Biochemist: Which surface of the target does this nanobody cover?

Structural biologist: Mainly a β-sheet face and a neighbouring helix and loop on a YubB ferredoxin-like domain-containing protein from Chryseobacterium. All structures and binding outcomes here are computed, not measured.

Biochemist: The target sequence is: MANWCNNTLVFVGTPGAIEQITVLFNTIAQMGQQIDFEKLPDFLGGTEDHFFCYISYNHDGMVEYETRWTPNIQAVVRIAKHYNVDFTLGYQEISNCLYGMATYANGILKTICLDPMDFGRF

The starting nanobody is: EVQLVESGGGLVQPGRSLTLSCAASGFDFNLAVMGWYRQAPGKQRELVAAILLGLTHYADSVKGRFTISRDNAKNSIYLQMNSLRPEDTALYYCAARDLDPDDLPVYWGQGTQVTVSS

A model of the two together, with the target as the first chain:
């Protein structure tokens, strides 16, 4: 049953854009276990089968959530394009013990796979 | 210029707690893996804990006893060390690695000594 991916996400943009994104995530979180995708913005169309679960905000204002198996980078890019923001997403694929990072800046998506022991390779 | 400054080390009795702090500057705090390493006399440096954005990883020897955390507003990471044992005695280093795909170096602090003894 532990085929989940932990995600931590921070957006960088205008305060107004960041506030709108916070409202979006709060709207998704309030729907609980049965997401009504008809009530979500159209730009999220096509992301429904790989979606945000267990959304919360930490004390630094980062969004924490889980996804099945792998990170839902497509959905995050859709959000970033719609609100014209950048992001950094850190993720851990629990079943594979893999860490990764995706960054989106100036329309360019980059991904990096990490071994958590990279500091120990000296 | 990258700077990592550790604090919070000291001499404590077994079973007690310490909190280490590392103040960081000179890089994008959200784009780095940061963590704590330790080196005991006569031993190789070993990873204790790492954090990326909010995701954490721990050495098996400290799981359940140590907690790494970060505070972006203070550009700092912390290591809460509970239930300290004599084998936790070491010089503890803060380390940071920028995650740019280029092969950037690991930056190290000067270290803070933790000594656990009766």
């Amino acid at each position: 049953m532990a085929n989940w991916c932990n995600n931590t996400l921070v957006f960088v943009g205008t305060p107004g854009a960041i506030e709108q994104i916070t409202v979006l995530f709060n709207t998704i979180a309030q729907m609980g276990q049965q997401i009504d995708f008809e009530k979500l913005p159209d730009f999220l169309g096509g992301t429904e089968d790989h979606f945000f679960c267990y959304i919360s905000y930490n004390h630094d204002g980062m969004v924490e959530y889980e996804t099945r198996w792998t990170p839902n980078i497509q959905a995050v890019v859709r959000i970033a394009k719609h609100y014209n923001v950048d992001f950094t997403l850190g993720y851990q694929e629990i079943s594979n013990c893999l860490y990764g990072m995706a960054t989106y800046a100036n329309g360019i998506l980059k991904t990096i796979c990490l071994d958590p022991m990279d500091f120990g390779r000296f | 210029e990258v700077q990592l400054v550790e604090s919070g080390g000291g001499l404590v009795q077994p079973g007690r707690s310490l909190t280490l702090s590392c103040a960081a500057s000179g890089f994008d705090f959200n784009l780095a893996v940061m963590g704590w390493y330790r080196q005991a006399p006569g031993k190789q440096r070993e990873l204790v804990a790492a954090i990326l954005l909010g995701l954490t990883h721990y050495a098996d020897s400290v799981k359940g006893r140590f907690t790494i955390s970060r505070d972006n507003a203070k550009n700092s990471i912390y290591l809460q060390m509970n239930s300290l044992r004599p084998e936790d005695t070491a010089l503890y280093y803060c380390a940071a690695r920028d995650l740019d795909p280029d092969d950037l170096p690991v930056y190290w602090g000067q270290g803070t000594q933790v000594t656990v003894s009766s």

Numbering is sequential along each chain, not by an antibody scheme. Each step modifies the incumbent, the best design so far. Is Asn30→Trp good or bad for binding?

Structural biologist: Bad, the prediction says. In CDR1, Asn30 rests against target Val10. Tryptophan leaves no reliable pose, perhaps because its ring is too bulky there.

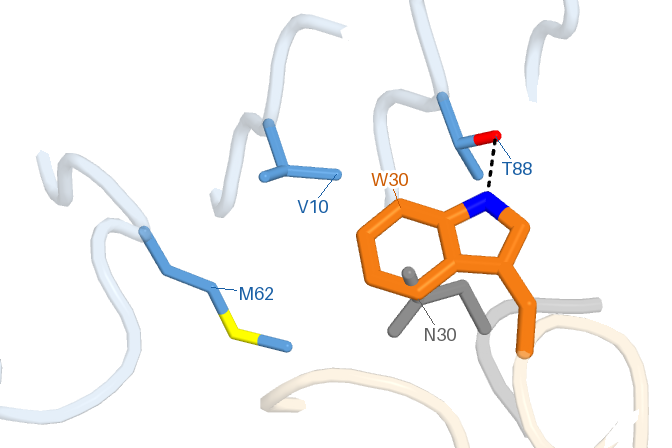
Asn30→Trp near Val10, Met62 and Thr88, with the old side chain gray, the new orange and these target residues blue. Here and below, any dashes link polar atoms that lie close in one sampled model; some don't hold up in repeat predictions, and the text doesn't count them.

Biochemist: Consider Leu55→Phe. Does it raise, lower or preserve binding?

Structural biologist: It sharply lowers predicted binding. Leu55 in CDR2 lies against target Gly90, Tyr91 and Tyr99. Phenylalanine is also hydrophobic, yet no convincing complex emerges, suggesting that shape matters.

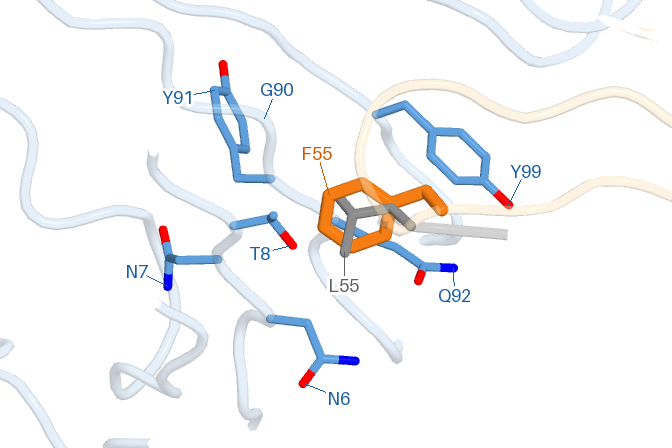
Leu55→Phe near target Gly90, Tyr91 and Tyr99.

Biochemist: True or false: Leu53→Ile, Leu55→Ile and Arg97→Lys together weaken binding.

Structural biologist: True, greatly, as modelled. Leu53 contacts target Thr8, Met62, Thr88 and Leu89, near Leu55's site, and Arg97 in CDR3 meets target Asp118. These conservative substitutions leave the placement uncertain, and none can be blamed alone.

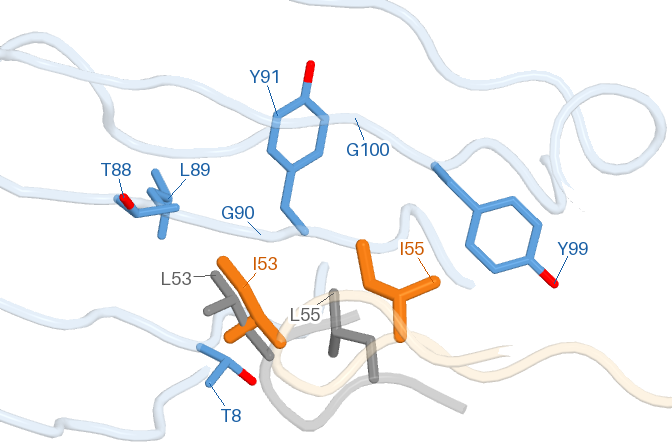
Leu55→Ile and Leu53→Ile near target Thr8, Thr88 and Tyr99.

Biochemist: Do Gly54→Ser, Thr56→Pro and His57→Thr make a weaker or stronger partner?

Structural biologist: Stronger, by prediction, and this becomes the incumbent. Gly54 only grazes target Thr8, whereas serine's hydroxyl allows hydrogen bonds to target Thr8 and Glu64. Pro56 loses a backbone hydrogen bond to target Tyr99, but Thr57 makes one, also bonding to target Gln92 and leaving target Pro116. The nanobody shifts, bringing its Val33, Ala50 and Leu52 onto target Tyr99. The added bonds may explain the joint gain.

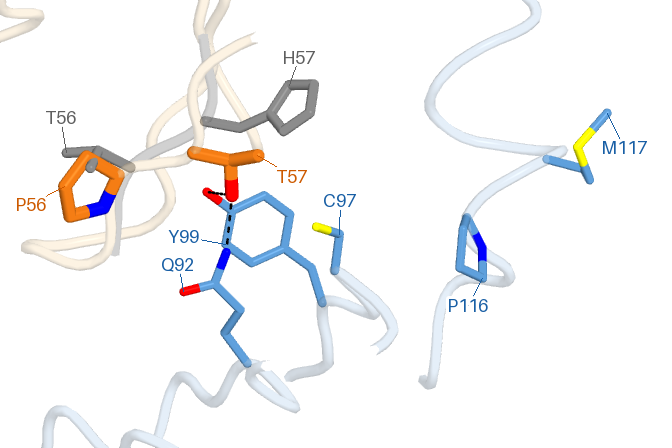
His57→Thr and Thr56→Pro near target Gln92, Tyr99 and Pro116.

Biochemist: Good or bad: Val33→Trp, Ser54→Lys and Ala95→Trp?

Structural biologist: Very bad for predicted binding. Val33 touches target Tyr99 and Phe119, and Ala95 touches target Phe122. No dependable pose remains. The tryptophans may crowd those rings, while lysine may disrupt Ser54's hydrogen bonds.

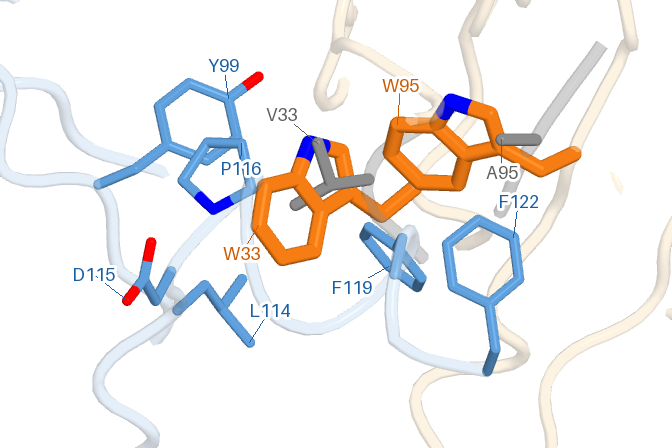
Val33→Trp and Ala95→Trp near target Tyr99, Phe119 and Phe122.

Biochemist: Does Leu31→Thr raise, lower or preserve binding?

Structural biologist: It lowers computed binding. Leu31 in CDR1 now leans on target Met101, which the shorter threonine scarcely reaches. CDR3 also loses contacts with target Leu114 and Lys110, so the cost may extend beyond one site.

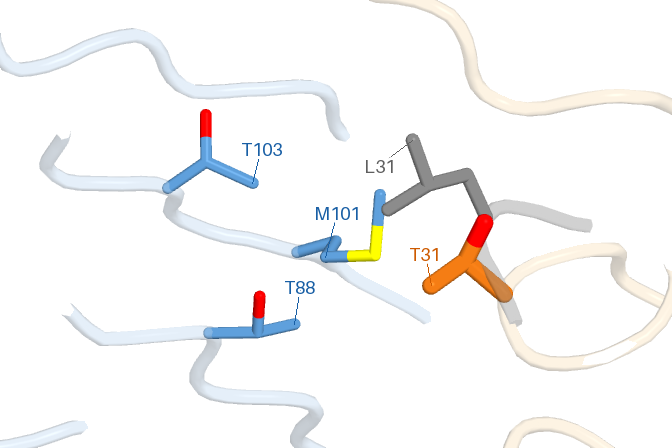
Leu31→Thr near target Thr88, Met101 and Thr103.

Biochemist: True or false: with Ala95→Ile and Arg97→Ile, the nanobody binds less well than the incumbent.

Structural biologist: False; it is predicted to bind better, and both carry forward. Position 95 keeps its contact with target Phe122. Ile97 gives up arginine's hydrogen bond to the target Asp118 backbone, but adds target Phe119 to its contacts with Leu114 and Phe122. Nonpolar side chains plausibly suit this greasy patch.

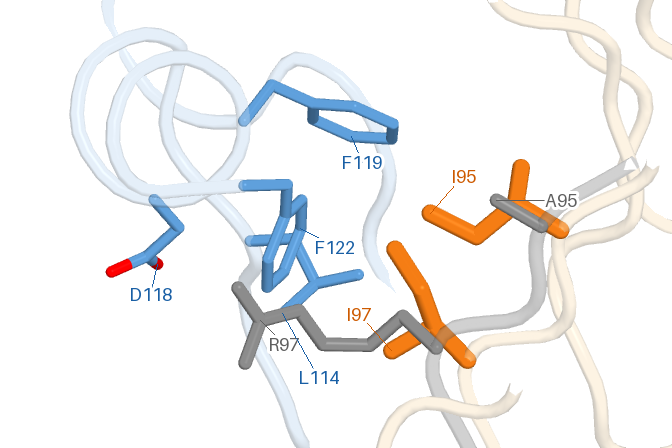
Arg97→Ile and Ala95→Ile near target Leu114, Phe119 and Phe122.

Biochemist: Is the Val106→Glu variant a weaker or stronger partner?

Structural biologist: Much weaker, the prediction suggests. The nanobody's Val106 and Trp108 both cover target Phe122. Glutamate hydrogen-bonds to the target Gly120 backbone instead, and both ring contacts disappear, apparently a poor exchange.

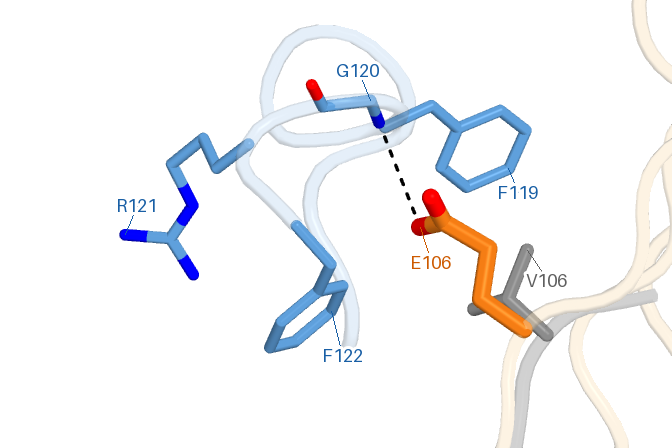
Val106→Glu near target Gly120 and Phe122.

Biochemist: Are Leu31→Tyr and Leu55→His good or bad together?

Structural biologist: Very bad, as computed. Leu31 contacts target Met101, while Leu55 nestles among target Asn6, Thr8, Gly90, Tyr91 and Gln92. The variant cannot be placed reliably. A polar ring may fit that niche poorly, though tyrosine could contribute.

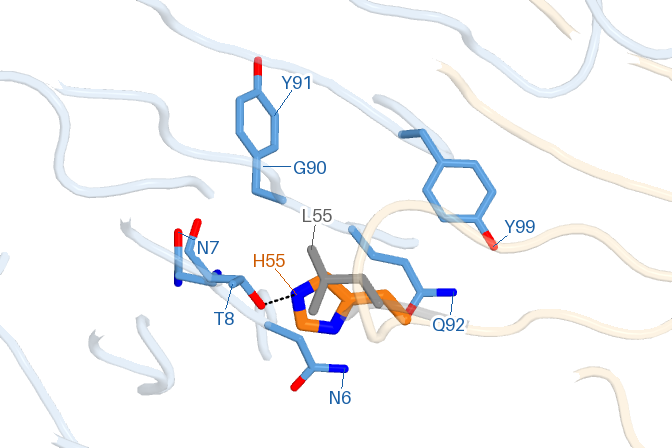
Leu55→His near target Asn6, Thr8 and Tyr91.

Biochemist: Consider Leu31→Val, Leu53→Val and Ser54→Pro. Does binding rise, fall or hold?

Structural biologist: It is expected to fall. The nanobody sits differently: Val31 has no steady partner, Val53 leaves target Thr8 and merely brushes Thr88, and Pro54 meets target Val10. Losing serine's hydrogen bonds and shortening both leucines could each matter.

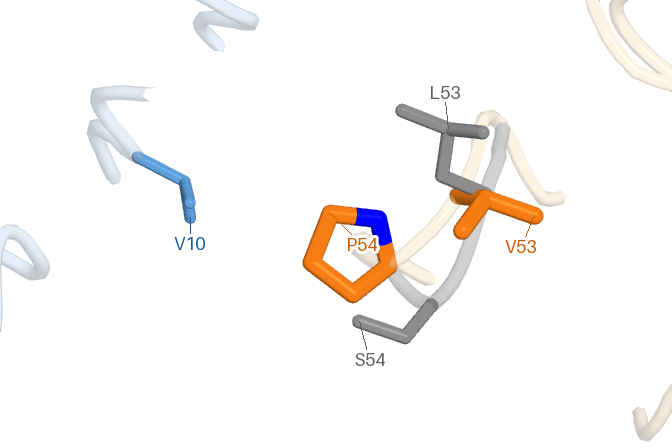
Ser54→Pro and Leu53→Val with target Val10, the old binder overlaid on the new pose.

Biochemist: True or false: Val33→Thr with Leu55→Lys weakens binding.

Structural biologist: True, and the predicted loss is large. No trustworthy pose emerges. Threonine would bring a hydroxyl to target Tyr99 and Phe119, and lysine a charge into Leu55's niche, so either may spoil nonpolar packing.

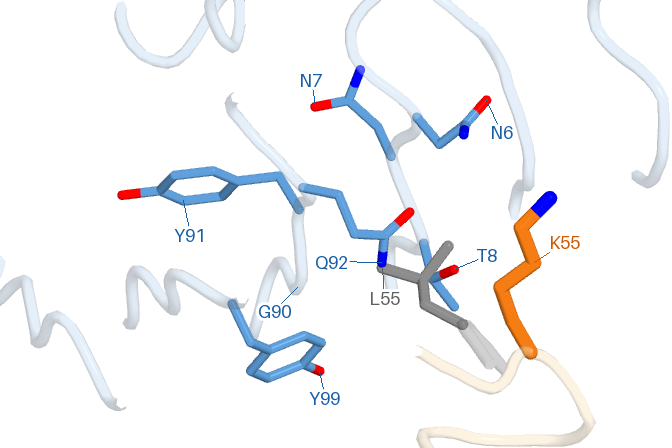
Leu55→Lys near target Gly90, Tyr91 and Gln92.

Biochemist: Does Leu52→Trp make a weaker or stronger partner?

Structural biologist: Far weaker, as modelled. Leu52 in CDR2 sits against target Tyr99. With tryptophan the placement is unresolved, possibly because there is too little room over the sheet.

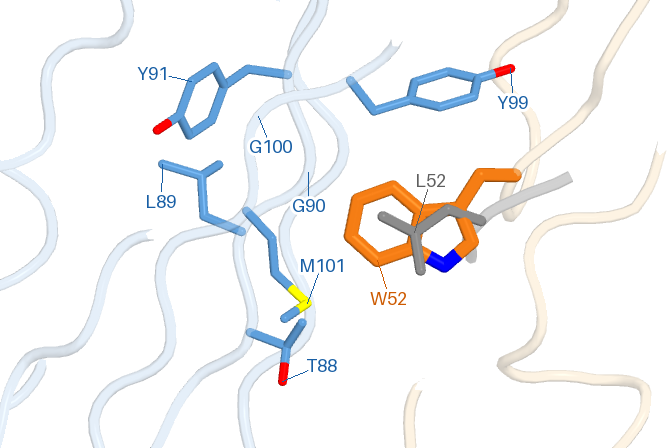
Leu52→Trp near target Tyr99, Gly100 and Met101.

Biochemist: Good or bad for binding: Leu31→Lys?

Structural biologist: Good, by prediction, and it joins the incumbent. Lysine keeps the contact with target Met101 and adds Thr103. No salt bridge appears, so its long hydrocarbon stem may matter more than its charge.

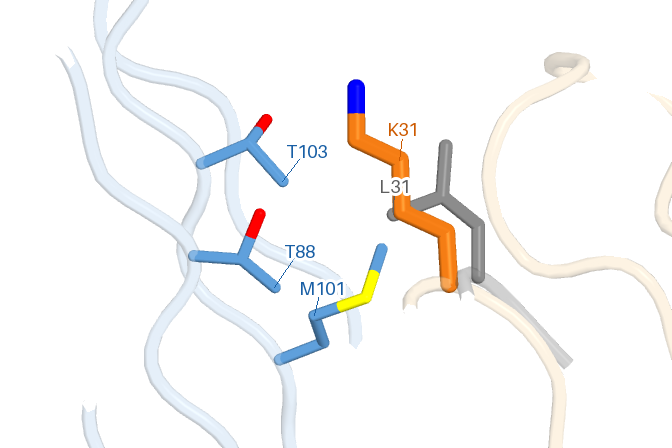
Leu31→Lys near target Met101 and Thr103.

Biochemist: Take Lys31→Leu, Leu52→Asn and Leu55→Asn. Do they raise, lower or preserve binding?

Structural biologist: They lower modelled binding severely. There is no credible pose to inspect. Restoring Leu31 undoes the last gain, but earlier incumbents dock with it, so I suspect the asparagines, which replace nonpolar contacts around target Tyr91 and Tyr99 with amides.

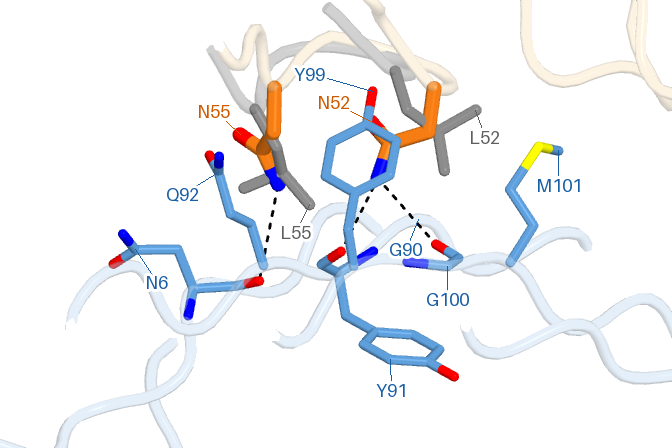
Leu55→Asn and Leu52→Asn near target Tyr91, Tyr99 and Met101.

Biochemist: True or false: Pro56→Lys costs binding.

Structural biologist: False; predicted binding is about equal, and the incumbent keeps proline. Both residues make a backbone hydrogen bond with target Gln92, which may explain why such different side chains serve.

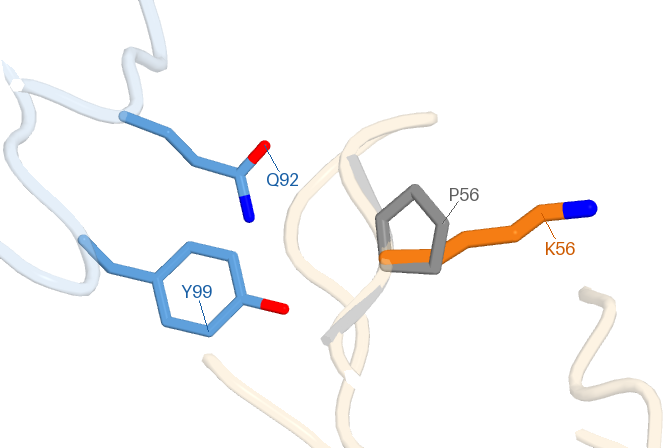
Pro56→Lys near target Gln92 and Tyr99.

Biochemist: Is the Leu52→Gln variant weaker or stronger?

Structural biologist: Much weaker, in the computation. The pose changes, and glutamine leaves target Tyr99 to hydrogen-bond with target Thr88 and touch Met101 and Thr103. These contacts seemingly cannot replace leucine against the aromatic ring.

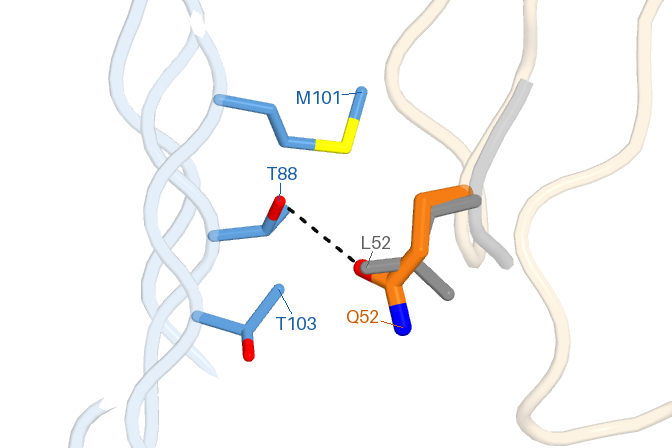
Leu52→Gln near target Thr88, Met101 and Thr103, the old binder overlaid on the new pose.

Biochemist: Good or bad: Lys31→Thr, Leu53→Met and Asp102→Glu?

Structural biologist: Bad for expected binding. Met53 gains target Thr88, but Thr31 loses target Thr103, and Glu102 fails to keep aspartate's salt bridge to target Lys110 despite having the same charge. The losses probably outweigh the gain.

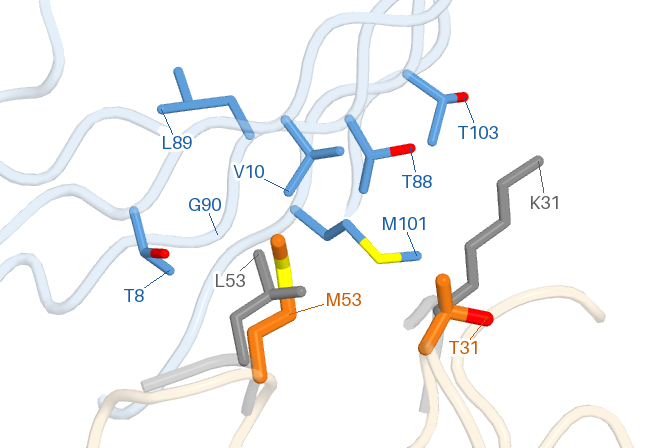
Leu53→Met and Lys31→Thr near target Thr8, Thr88, Met101 and Thr103.

Biochemist: Consider Val33→Leu, Leu53→Ser and Leu99→Glu. What happens to binding?

Structural biologist: It is predicted to drop steeply. In a changed pose, Leu33 trades target Phe119 for Met101, and Ser53 loses target Thr8. Glu99 forms a salt bridge with target Lys110 but abandons target Met101, Ile112 and Leu114, a patch that likely prefers leucine.

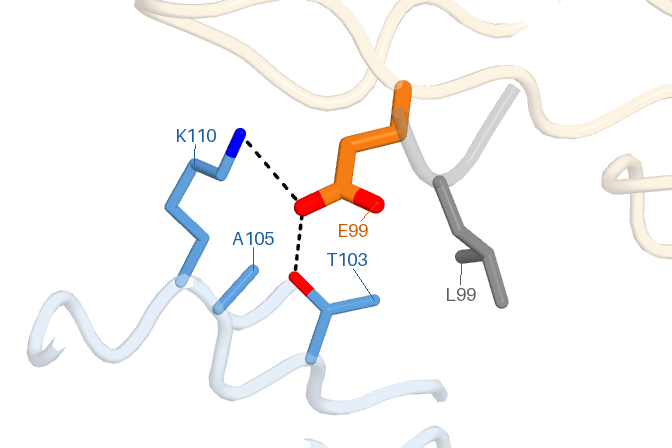
Leu99→Glu near target Thr103 and Lys110, the old binder overlaid on the new pose.

Biochemist: True or false: Val33→Ile, Ile51→Val and Leu53→His fall short of the incumbent.

Structural biologist: True, computed binding is weaker. The nanobody docks differently, with Ile33 moving from target Tyr99 and Phe119 to Met101 and Leu114. His53 hydrogen-bonds to target Thr88, and position 51 stays marginal. The contacts do not reveal which substitution drives the move.

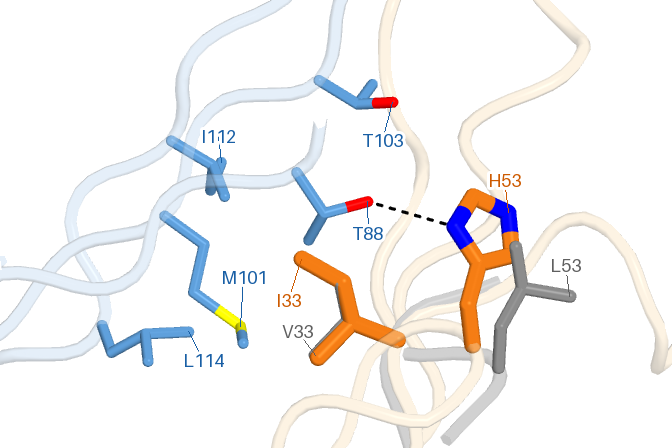
Val33→Ile and Leu53→His near target Thr88, Met101 and Leu114, the old binder overlaid on the new pose.

Biochemist: Which design is best overall?

Structural biologist: The one carrying Leu31→Lys, Gly54→Ser, Thr56→Pro, His57→Thr, Ala95→Ile and Arg97→Ile, predicted to bind far better than the start.

Its sequence is: EVQLVESGGGLVQPGRSLTLSCAASGFDFNKAVMGWYRQAPGKQRELVAAILLSLPTYADSVKGRFTISRDNAKNSIYLQMNSLRPEDTALYYCIAIDLDPDDLPVYWGQGTQVTVSS

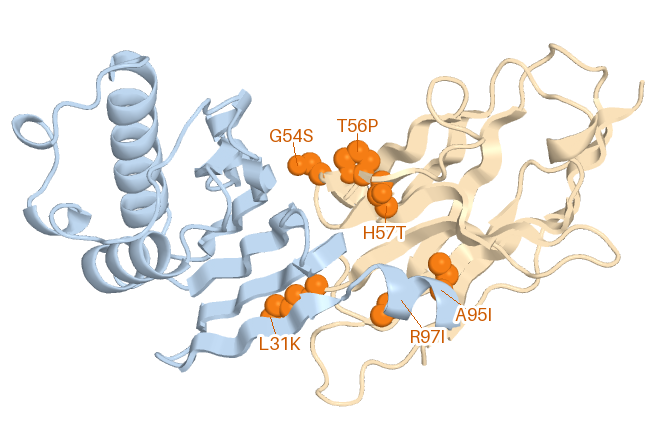
The final complex, with the target pale blue, the binder pale orange and side chains that differ from the start as orange spheres.

Biochemist: So what does this target want from a binder?

Structural biologist: The predictions favor a CDR2 fitted closely to the sheet: Leu55 in the niche by target Gly90 and Tyr91, Leu52 and Thr57 on target Tyr99, and a small hydrogen-bonding residue at 54 for target Thr8 and Glu64. Binder position 56 accepts proline or lysine, while 31 does best with lysine's reach across target Met101 and Thr103.

They also favor aliphatic side chains at binder positions 33, 95, 97, 99 and 106, covering target Ile112, Leu114, Phe119 and Phe122, with the binder's Asp102 paired to target Lys110. They argue against aromatic or polar replacements for the leucines at 52 and 55, and against glutamate on the hydrophobic patch, even where it gains a polar contact.